# Reading a Minibinder Interface on a DIP1984 Family Protein

The target is a DIP1984 family protein from Floricoccus, and the sequence shown may be one domain of it.

Target sequence: MKLAELLMERKDIQIKLAEIKERMNSVVRIQEGDTPEIDPLVLIKQFEETNKRLVKVVETIEKANQETLMDKGKTLAQALVAREGLRRQHLFYTSVINQASEKVHRYSNSEIKDIVTVDLADLHKKKDQIAKKLREIDAKIQEKNWNIEVEEK

Starting binder, an 89-residue minibinder and the first baseline: SNELVEKLKEIISMMEKNKNNLDSKEMKEALNMLENIVAFDPDFKTSFGLTSFEIFQFYDLIEEVREEKDRGSALVIIFLLEEIVAQAQ

Co-folded model of the target and the binder:
Amino acid sequence: MKLAELLMERKDIQIKLAEIKERMNSVVRIQEGDTPEIDPLVLIKQFEETNKRLVKVVETIEKANQETLMDKGKTLAQALVAREGLRRQHLFYTSVINQASEKVHRYSNSEIKDIVTVDLADLHKKKDQIAKKLREIDAKIQEKNWNIEVEEK
Amino acid sequence: SNELVEKLKEIISMMEKNKNNLDSKEMKEALNMLENIVAFDPDFKTSFGLTSFEIFQFYDLIEEVREEKDRGSALVIIFLLEEIVAQAQ
């Protein structure tokens, strides 16, 4: 099975756990005279079995991230960390640009003007450069996720 | 901190109200708030014992809700945040 498929399985398992919890909440306490739509003990057992599977899947994913080599001797884990850094940097530039563009309401008779203290053209250029790097590292990570075989547990 | 936990509770409430209307302004605002916490709040990862891989998943889930309107991803975000908040209490 491919690492990308195991990542999808992790998400499917997490969705299932969320759904079991929601159903449990609706039946753990009911009005006198009503019958629960499903036996709470069945839901407890389903949660426990599903959670055990999640633990195994997460352990396999984390091992694969640490052991998989990318280009130039970097691990997949290191590539994921680098991508996180690029995402944070991109978000920072976006935040600064948005803040510089934000309109400010003032008292009606004020002539005091706000000034933009940064070079917005330069920040837009930096943001675009980071967006390109982010797309490139994302493509490499996705390619690796689809090419790595992992042991299903 | 108590302030971070209260922000997470607010995000959970906003997302729960809007889990069947993922285009709503309130859902978009909740995702923006979460993304800023994930990116910039040092206490989010360290105070709750999150791994880098769990942080990476939050970014992917946020994008899936925004770009694909994936209801399952929204449910996973809510579930994970509820676990984090419960751990803090």

Everything said here about structure or binding comes from computed prediction; none of it has been measured.

## The polar side chains of helix 4

What does Glu64Arg do to predicted binding? It weakens it severely, so the starting design remains the baseline. Residue 64 is in the binder's helix 4, where Glu64 forms a salt bridge with the target's Lys11. With arginine there, the model no longer settles on a dependable placement for the binder, so there are no new contacts to interpret. A likely reason is charge: arginine and Lys11 are both positive, and an attraction becomes a repulsion.

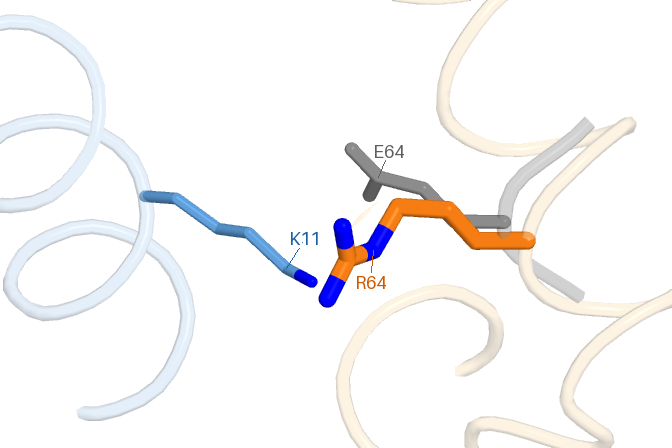
Glu64Arg in close-up, with the old side chain in gray, the new one in orange and the target's Lys11 in blue. In every panel, a dashed line is a polar contact in that particular model; a bond that most other predictions lack is treated as absent in the text.

For binding to the target, is the Asp60Tyr variant predicted to be an upgrade or a downgrade? A downgrade, and the baseline stays put. Asp60, also in helix 4, makes a salt bridge with the target's Arg87. Tyr60 gives that up and only grazes the target's Lys11. Elsewhere, the binder's Glu35 picks up Arg87, Lys45 pairs with the target's Glu84, and Ser52 packs against Val81, while Phe53 loses its packing on Glu62, Asn65 and Ala77. The loss of negative charge beside Arg87 probably matters, since tyrosine is neutral.

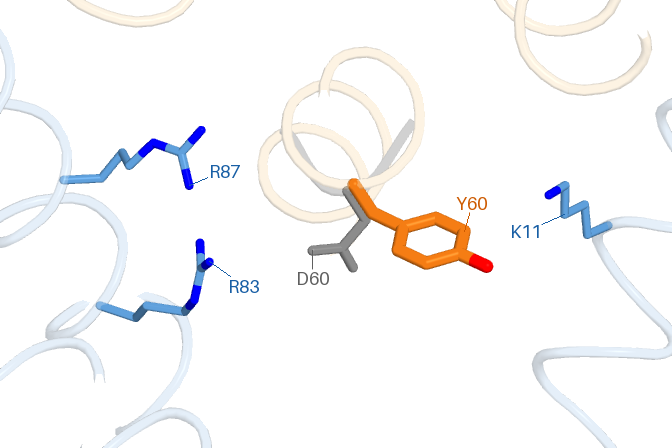
Asp60Tyr in close-up, with the target's Lys11, Arg83 and Arg87.

Would Gln57Glu help or hurt the predicted interaction with the target? Hurt, and badly; the baseline is unchanged. Gln57 lies in helix 4, packing on the target's Arg10 and hydrogen bonding to Gln14. Glutamate is almost the same size but carries a negative charge, which might look attractive next to Arg10. Yet the model finds no reliable pose for this candidate. The old contacts do not explain so large a drop, though the neutral amide may be part of what suits this spot.

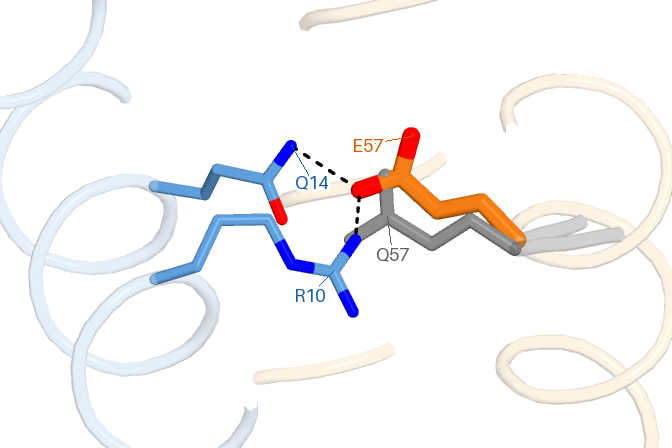
Gln57Glu in close-up, with the target's Arg10 and Gln14.

## Between helix 5 and helix 4

Does Val76Ile improve predicted binding to the target? No, it makes binding worse, and the baseline is kept. Val76 sits in helix 5 and packs on the target's Gln14 and Ile15. Ile76 keeps both neighbors and adds packing on Lys11, so counting contacts would point the other way. The mutation adds a single carbon to an already greasy side chain. One plausible reading is that the space here is tight and the extra bulk costs more than the added contact returns.

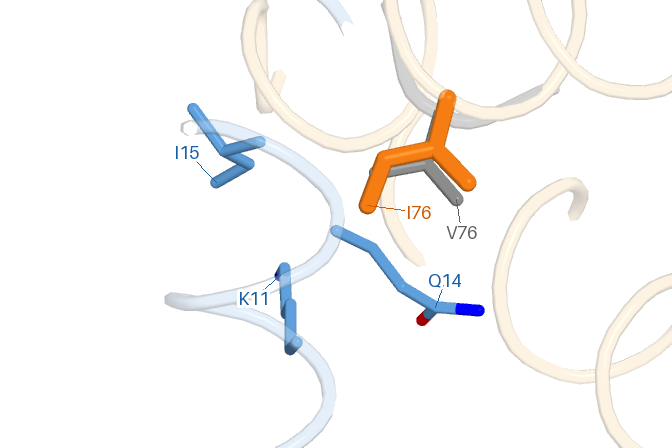
Val76Ile in close-up, with the target's Lys11, Gln14 and Ile15.

What does Glu64Ser do to predicted binding? It weakens binding, so Glu64 stays in the baseline. This returns to the helix 4 position that pairs with the target's Lys11, now with a small, neutral side chain. Ser64 repels nothing, but it makes only marginal contact with Lys11 and the salt bridge is gone. Removing the negative charge seems to be enough to cost binding, even without putting a positive one in its place.

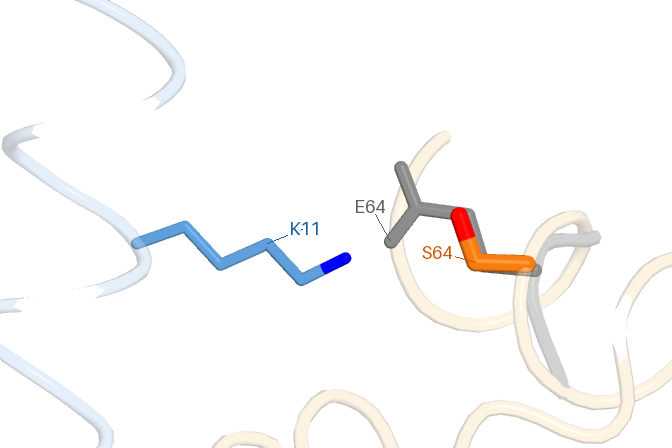
Glu64Ser in close-up, with the target's Lys11.

For binding to the target, is the Asp60Glu variant predicted to be an upgrade or a downgrade? An upgrade, and Glu60 is carried into the new baseline. Surprisingly, the modelled Glu60 holds no lasting contact with the target, so the salt bridge between Asp60 and Arg87 disappears. Around it, Lys45 forms a salt bridge with the target's Glu84, and Ser52 packs on Val81 and hydrogen bonds to Glu84. Phe53 loses its packing on Glu62, Asn65 and Ala77, just as it does with Tyr60. Glutamate keeps the negative charge that tyrosine lacks, which may favor it near Arg87, but the contacts do not settle the matter.

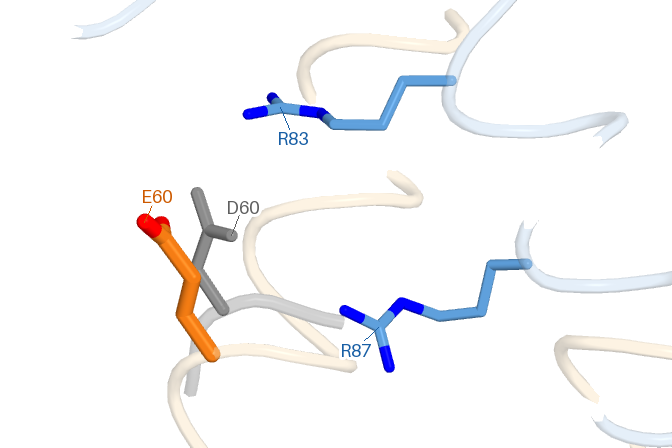
Asp60Glu in close-up, with the target's Arg83 and Arg87.

Would Val76Leu help or hurt the predicted interaction with the target? Hurt, by a large margin; the baseline keeps Val76. Leucine is as greasy as valine but larger, and it branches farther along the side chain. Where Val76 packs on the target's Gln14 and Ile15, the leucine candidate has no trustworthy pose at all. As with isoleucine, the likely problem is size rather than polarity.

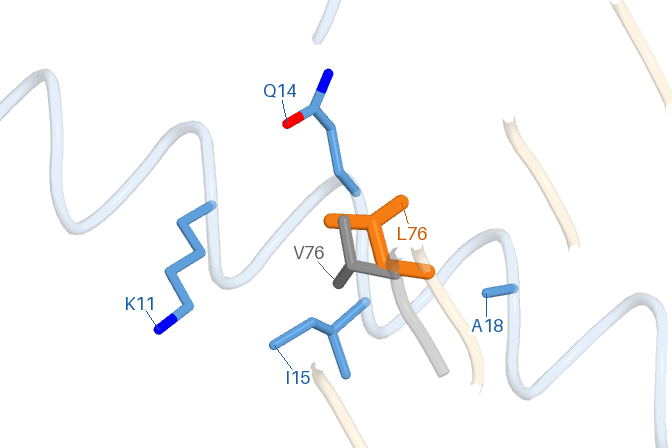
Val76Leu in close-up, with the target's Lys11, Gln14, Ile15 and Ala18.

## Across helices 4 and 5

Does Ile55Asn improve predicted binding to the target? No, it makes binding worse, and the baseline stands. Ile55 is in helix 4, packed against the target's Glu84. Asn55 replaces that packing with a hydrogen bond to the same residue. Nearby, Thr51 gains a hydrogen bond to Glu62, and Phe53 and Phe56 gain packing on Asn65 and Val81. In exchange, Ser52 loses both Val81 and Glu84, and Phe56 loses Arg83. The swap of a greasy side chain for a polar one may be what hurts, though the mixed changes leave that uncertain.

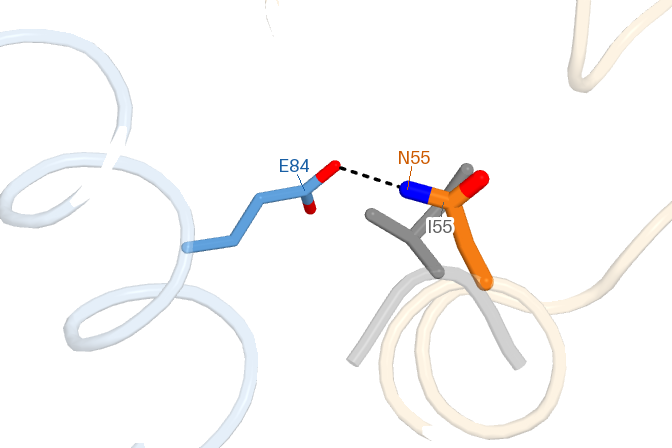
Ile55Asn in close-up, with the target's Glu84.

What does Glu64Asn do to predicted binding? It weakens binding greatly, and the baseline does not change. Asparagine is polar and close in shape to a shortened glutamate, but it is neutral. Asn64 has only a faint contact with the target's Lys11, and Tyr59 also loses its packing on Leu91. The missing negative charge again offers a sensible explanation. Why asparagine falls further than serine is not clear from the contacts.

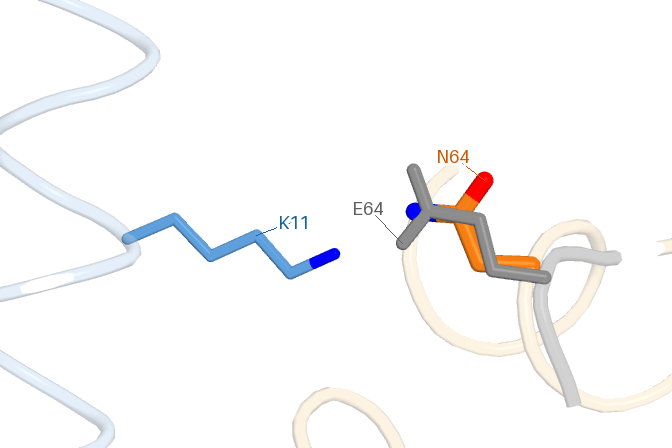
Glu64Asn in close-up, with the target's Lys11.

For binding to the target, is the Phe79His variant predicted to be an upgrade or a downgrade? A marked downgrade, so the baseline keeps Phe79. This helix 5 residue packs on the target's Leu17, Ala18 and Lys21. Histidine is still aromatic, but it is smaller and more polar, and the model cannot place the resulting binder with confidence. A polar ring is probably a poor substitute for a greasy one against Leu17 and Ala18.

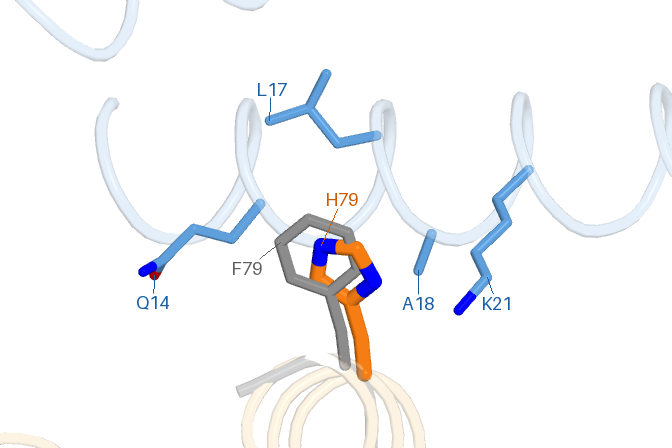
Phe79His in close-up, with the target's Gln14, Leu17, Ala18 and Lys21.

Would Gln57Arg help or hurt the predicted interaction with the target? Hurt, again heavily; the baseline holds on to Gln57. In place of a neutral side chain that packs on the target's Arg10 and hydrogen bonds to Gln14, this candidate has a long, positive one, and no dependable pose emerges. Repulsion from Arg10 could contribute, but glutamate has the opposite charge and fares badly too. What the two share is the loss of the neutral amide.

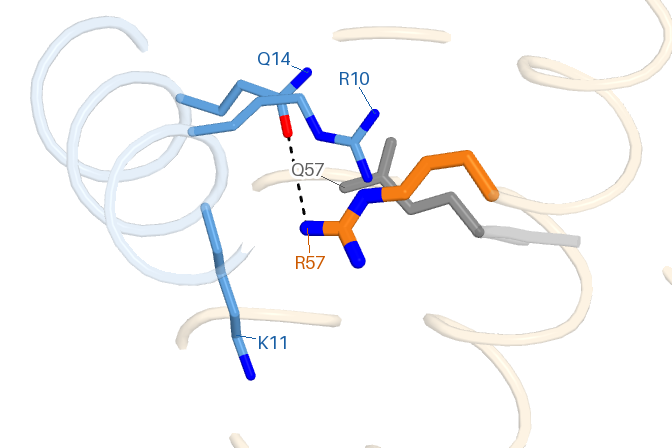
Gln57Arg in close-up, with the target's Arg10, Lys11 and Gln14.

## The aromatic positions of helix 4

Does Phe56Tyr improve predicted binding to the target? Yes, and Tyr56 joins Glu60 in the new baseline. In helix 4, Phe56 packs on the target's Arg83; Tyr56 keeps that contact and adds Leu80. Thr51 gains packing and a hydrogen bond with Glu62, and Phe53 gains Asn65 but loses Arg10. Ser52 loses its contacts with Val81 and Glu84. Tyrosine is phenylalanine plus a hydroxyl, so a polar tip may suit the surroundings of the charged Arg83.

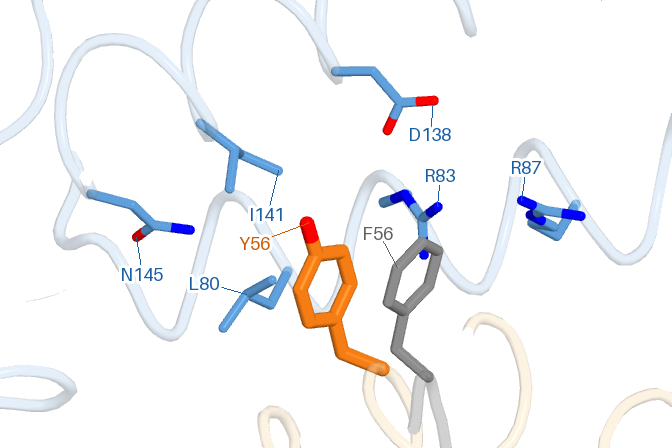
Phe56Tyr in close-up, with the target's Leu80, Arg83, Arg87, Asp138, Ile141 and Asn145.

What does Phe53Asp do to predicted binding? It strengthens binding, and Asp53 enters the baseline with Glu60 and Tyr56. The trade is striking: Phe53, in helix 4, packs on the target's Leu3, Leu7, Ile61, Asn65, Leu76 and Leu80, and Asp53 gives all of that up for one salt bridge with Arg10. Ser52 regains Val81 and Glu84, and Lys45 packs on Glu84, while Thr51 loses Glu62 and Tyr56 loses Leu80. The opposite charges of Asp53 and Arg10 offer a reason for the gain, though the lost greasy packing makes it hard to foresee.

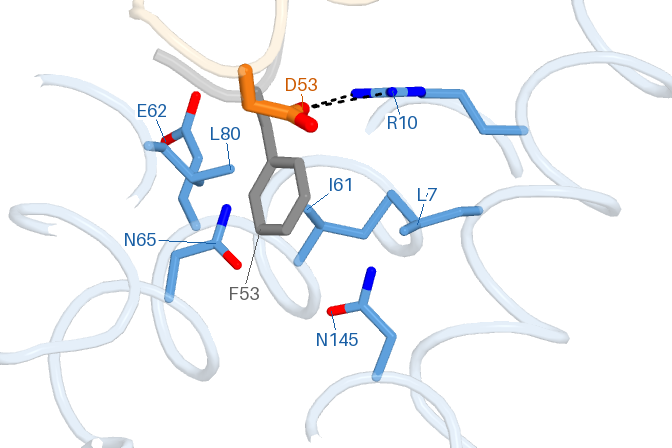
Phe53Asp in close-up, with the target's Leu7, Arg10, Ile61, Glu62, Asn65, Leu80 and Asn145.

For binding to the target, is the Tyr56Gln variant predicted to be an upgrade or a downgrade? Neither; it is a sideways move, and the baseline keeps Tyr56. Gln56 still packs on the target's Arg83 and adds a hydrogen bond to Arg87, while the binder's Arg71 loses its salt bridge with Glu22. Glutamine has no ring but does have a polar end, which may be why it can stand in for tyrosine here.

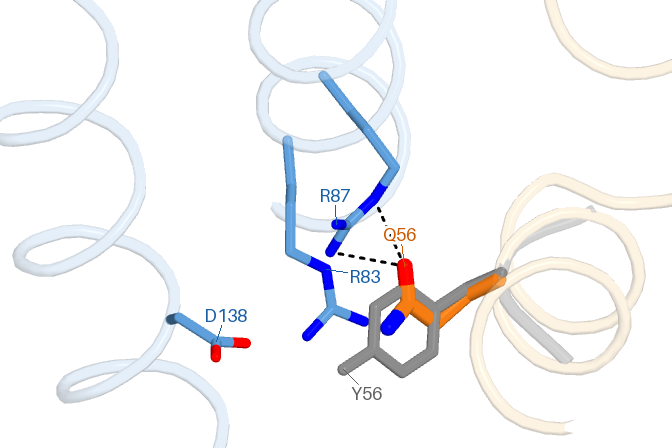
Tyr56Gln in close-up, with the target's Arg83, Arg87 and Asp138.

## Helix 2 and position 61

Would Ala39Gly help or hurt the predicted interaction with the target? Neither, really, and the baseline is retained. Ala39 is in helix 2, where its backbone hydrogen bonds to the target's Arg88. Gly39 makes the same bond. Since the mutation removes only a small side chain and the contact belongs to the backbone, a steady result is reasonable.

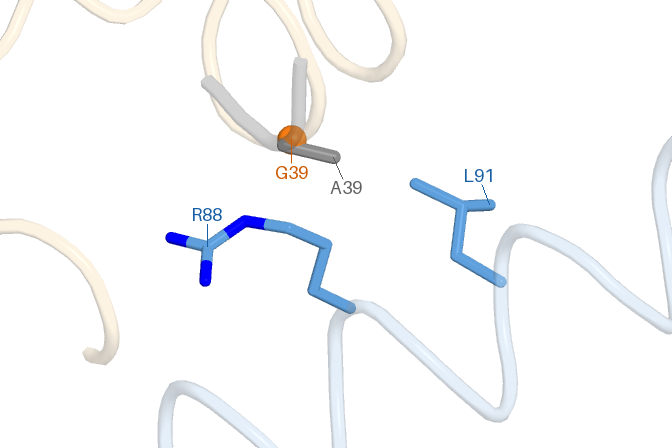
Ala39Gly in close-up, with the target's Arg88 and Leu91.

Does Leu61Ile improve predicted binding to the target? No, it's roughly neutral, and Leu61 remains in the baseline. From helix 4, Leu61 packs on the target's Lys11; Ile61 has little more than a passing touch with it. The two side chains are equally large and greasy, and this particular contact appears to contribute little.

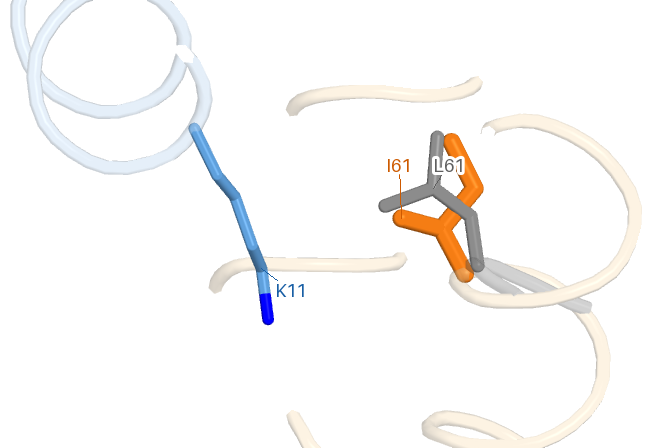
Leu61Ile in close-up, with the target's Lys11.

## The design that results

The overall best is the last baseline, which carries Asp60Glu/Phe56Tyr/Phe53Asp and is predicted to bind far better than the starting design.

Final binder sequence: SNELVEKLKEIISMMEKNKNNLDSKEMKEALNMLENIVAFDPDFKTSFGLTSDEIYQFYELIEEVREEKDRGSALVIIFLLEEIVAQAQ

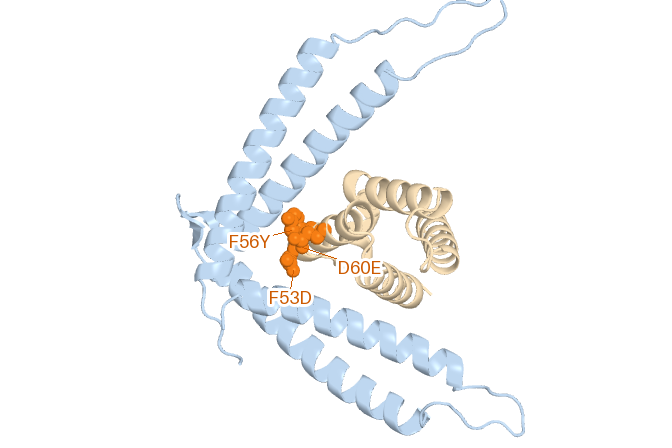
The whole final complex, with the target in pale blue, the binder in pale orange and the side chains that differ from the start as orange spheres.

## What this target wants from a binder

The predictions favor a binder that answers the target's charges one by one. Lys11 wants a negative partner: at position 64, arginine, serine and asparagine all lose to glutamate. Arg10 appears to welcome Asp53, though no other replacement for Phe53 is tried. At position 60, glutamate is preferred to aspartate and tyrosine, but for reasons the contacts leave open.

Position 57 calls for a neutral, polar glutamine beside Arg10 and Gln14; avoid a charge of either sign. Position 56, against Arg83, is more forgiving: tyrosine improves on phenylalanine, and glutamine does about as well as tyrosine.

The greasy contacts need care with size and polarity. Position 76 favors compact valine against Gln14 and Ile15, and larger isoleucine and leucine both do worse. Position 79 favors phenylalanine over histidine against Leu17, Ala18 and Lys21, and position 55 favors isoleucine over asparagine beside Glu84. Ala39 and Leu61 tolerate the one mild change tried at each.

Other modelled contacts, such as Lys45 with Glu84, Lys19 and Arg71 with Glu22, and Phe40 with Arg88, Leu91 and Phe92, are never tested by mutation, so their importance remains open.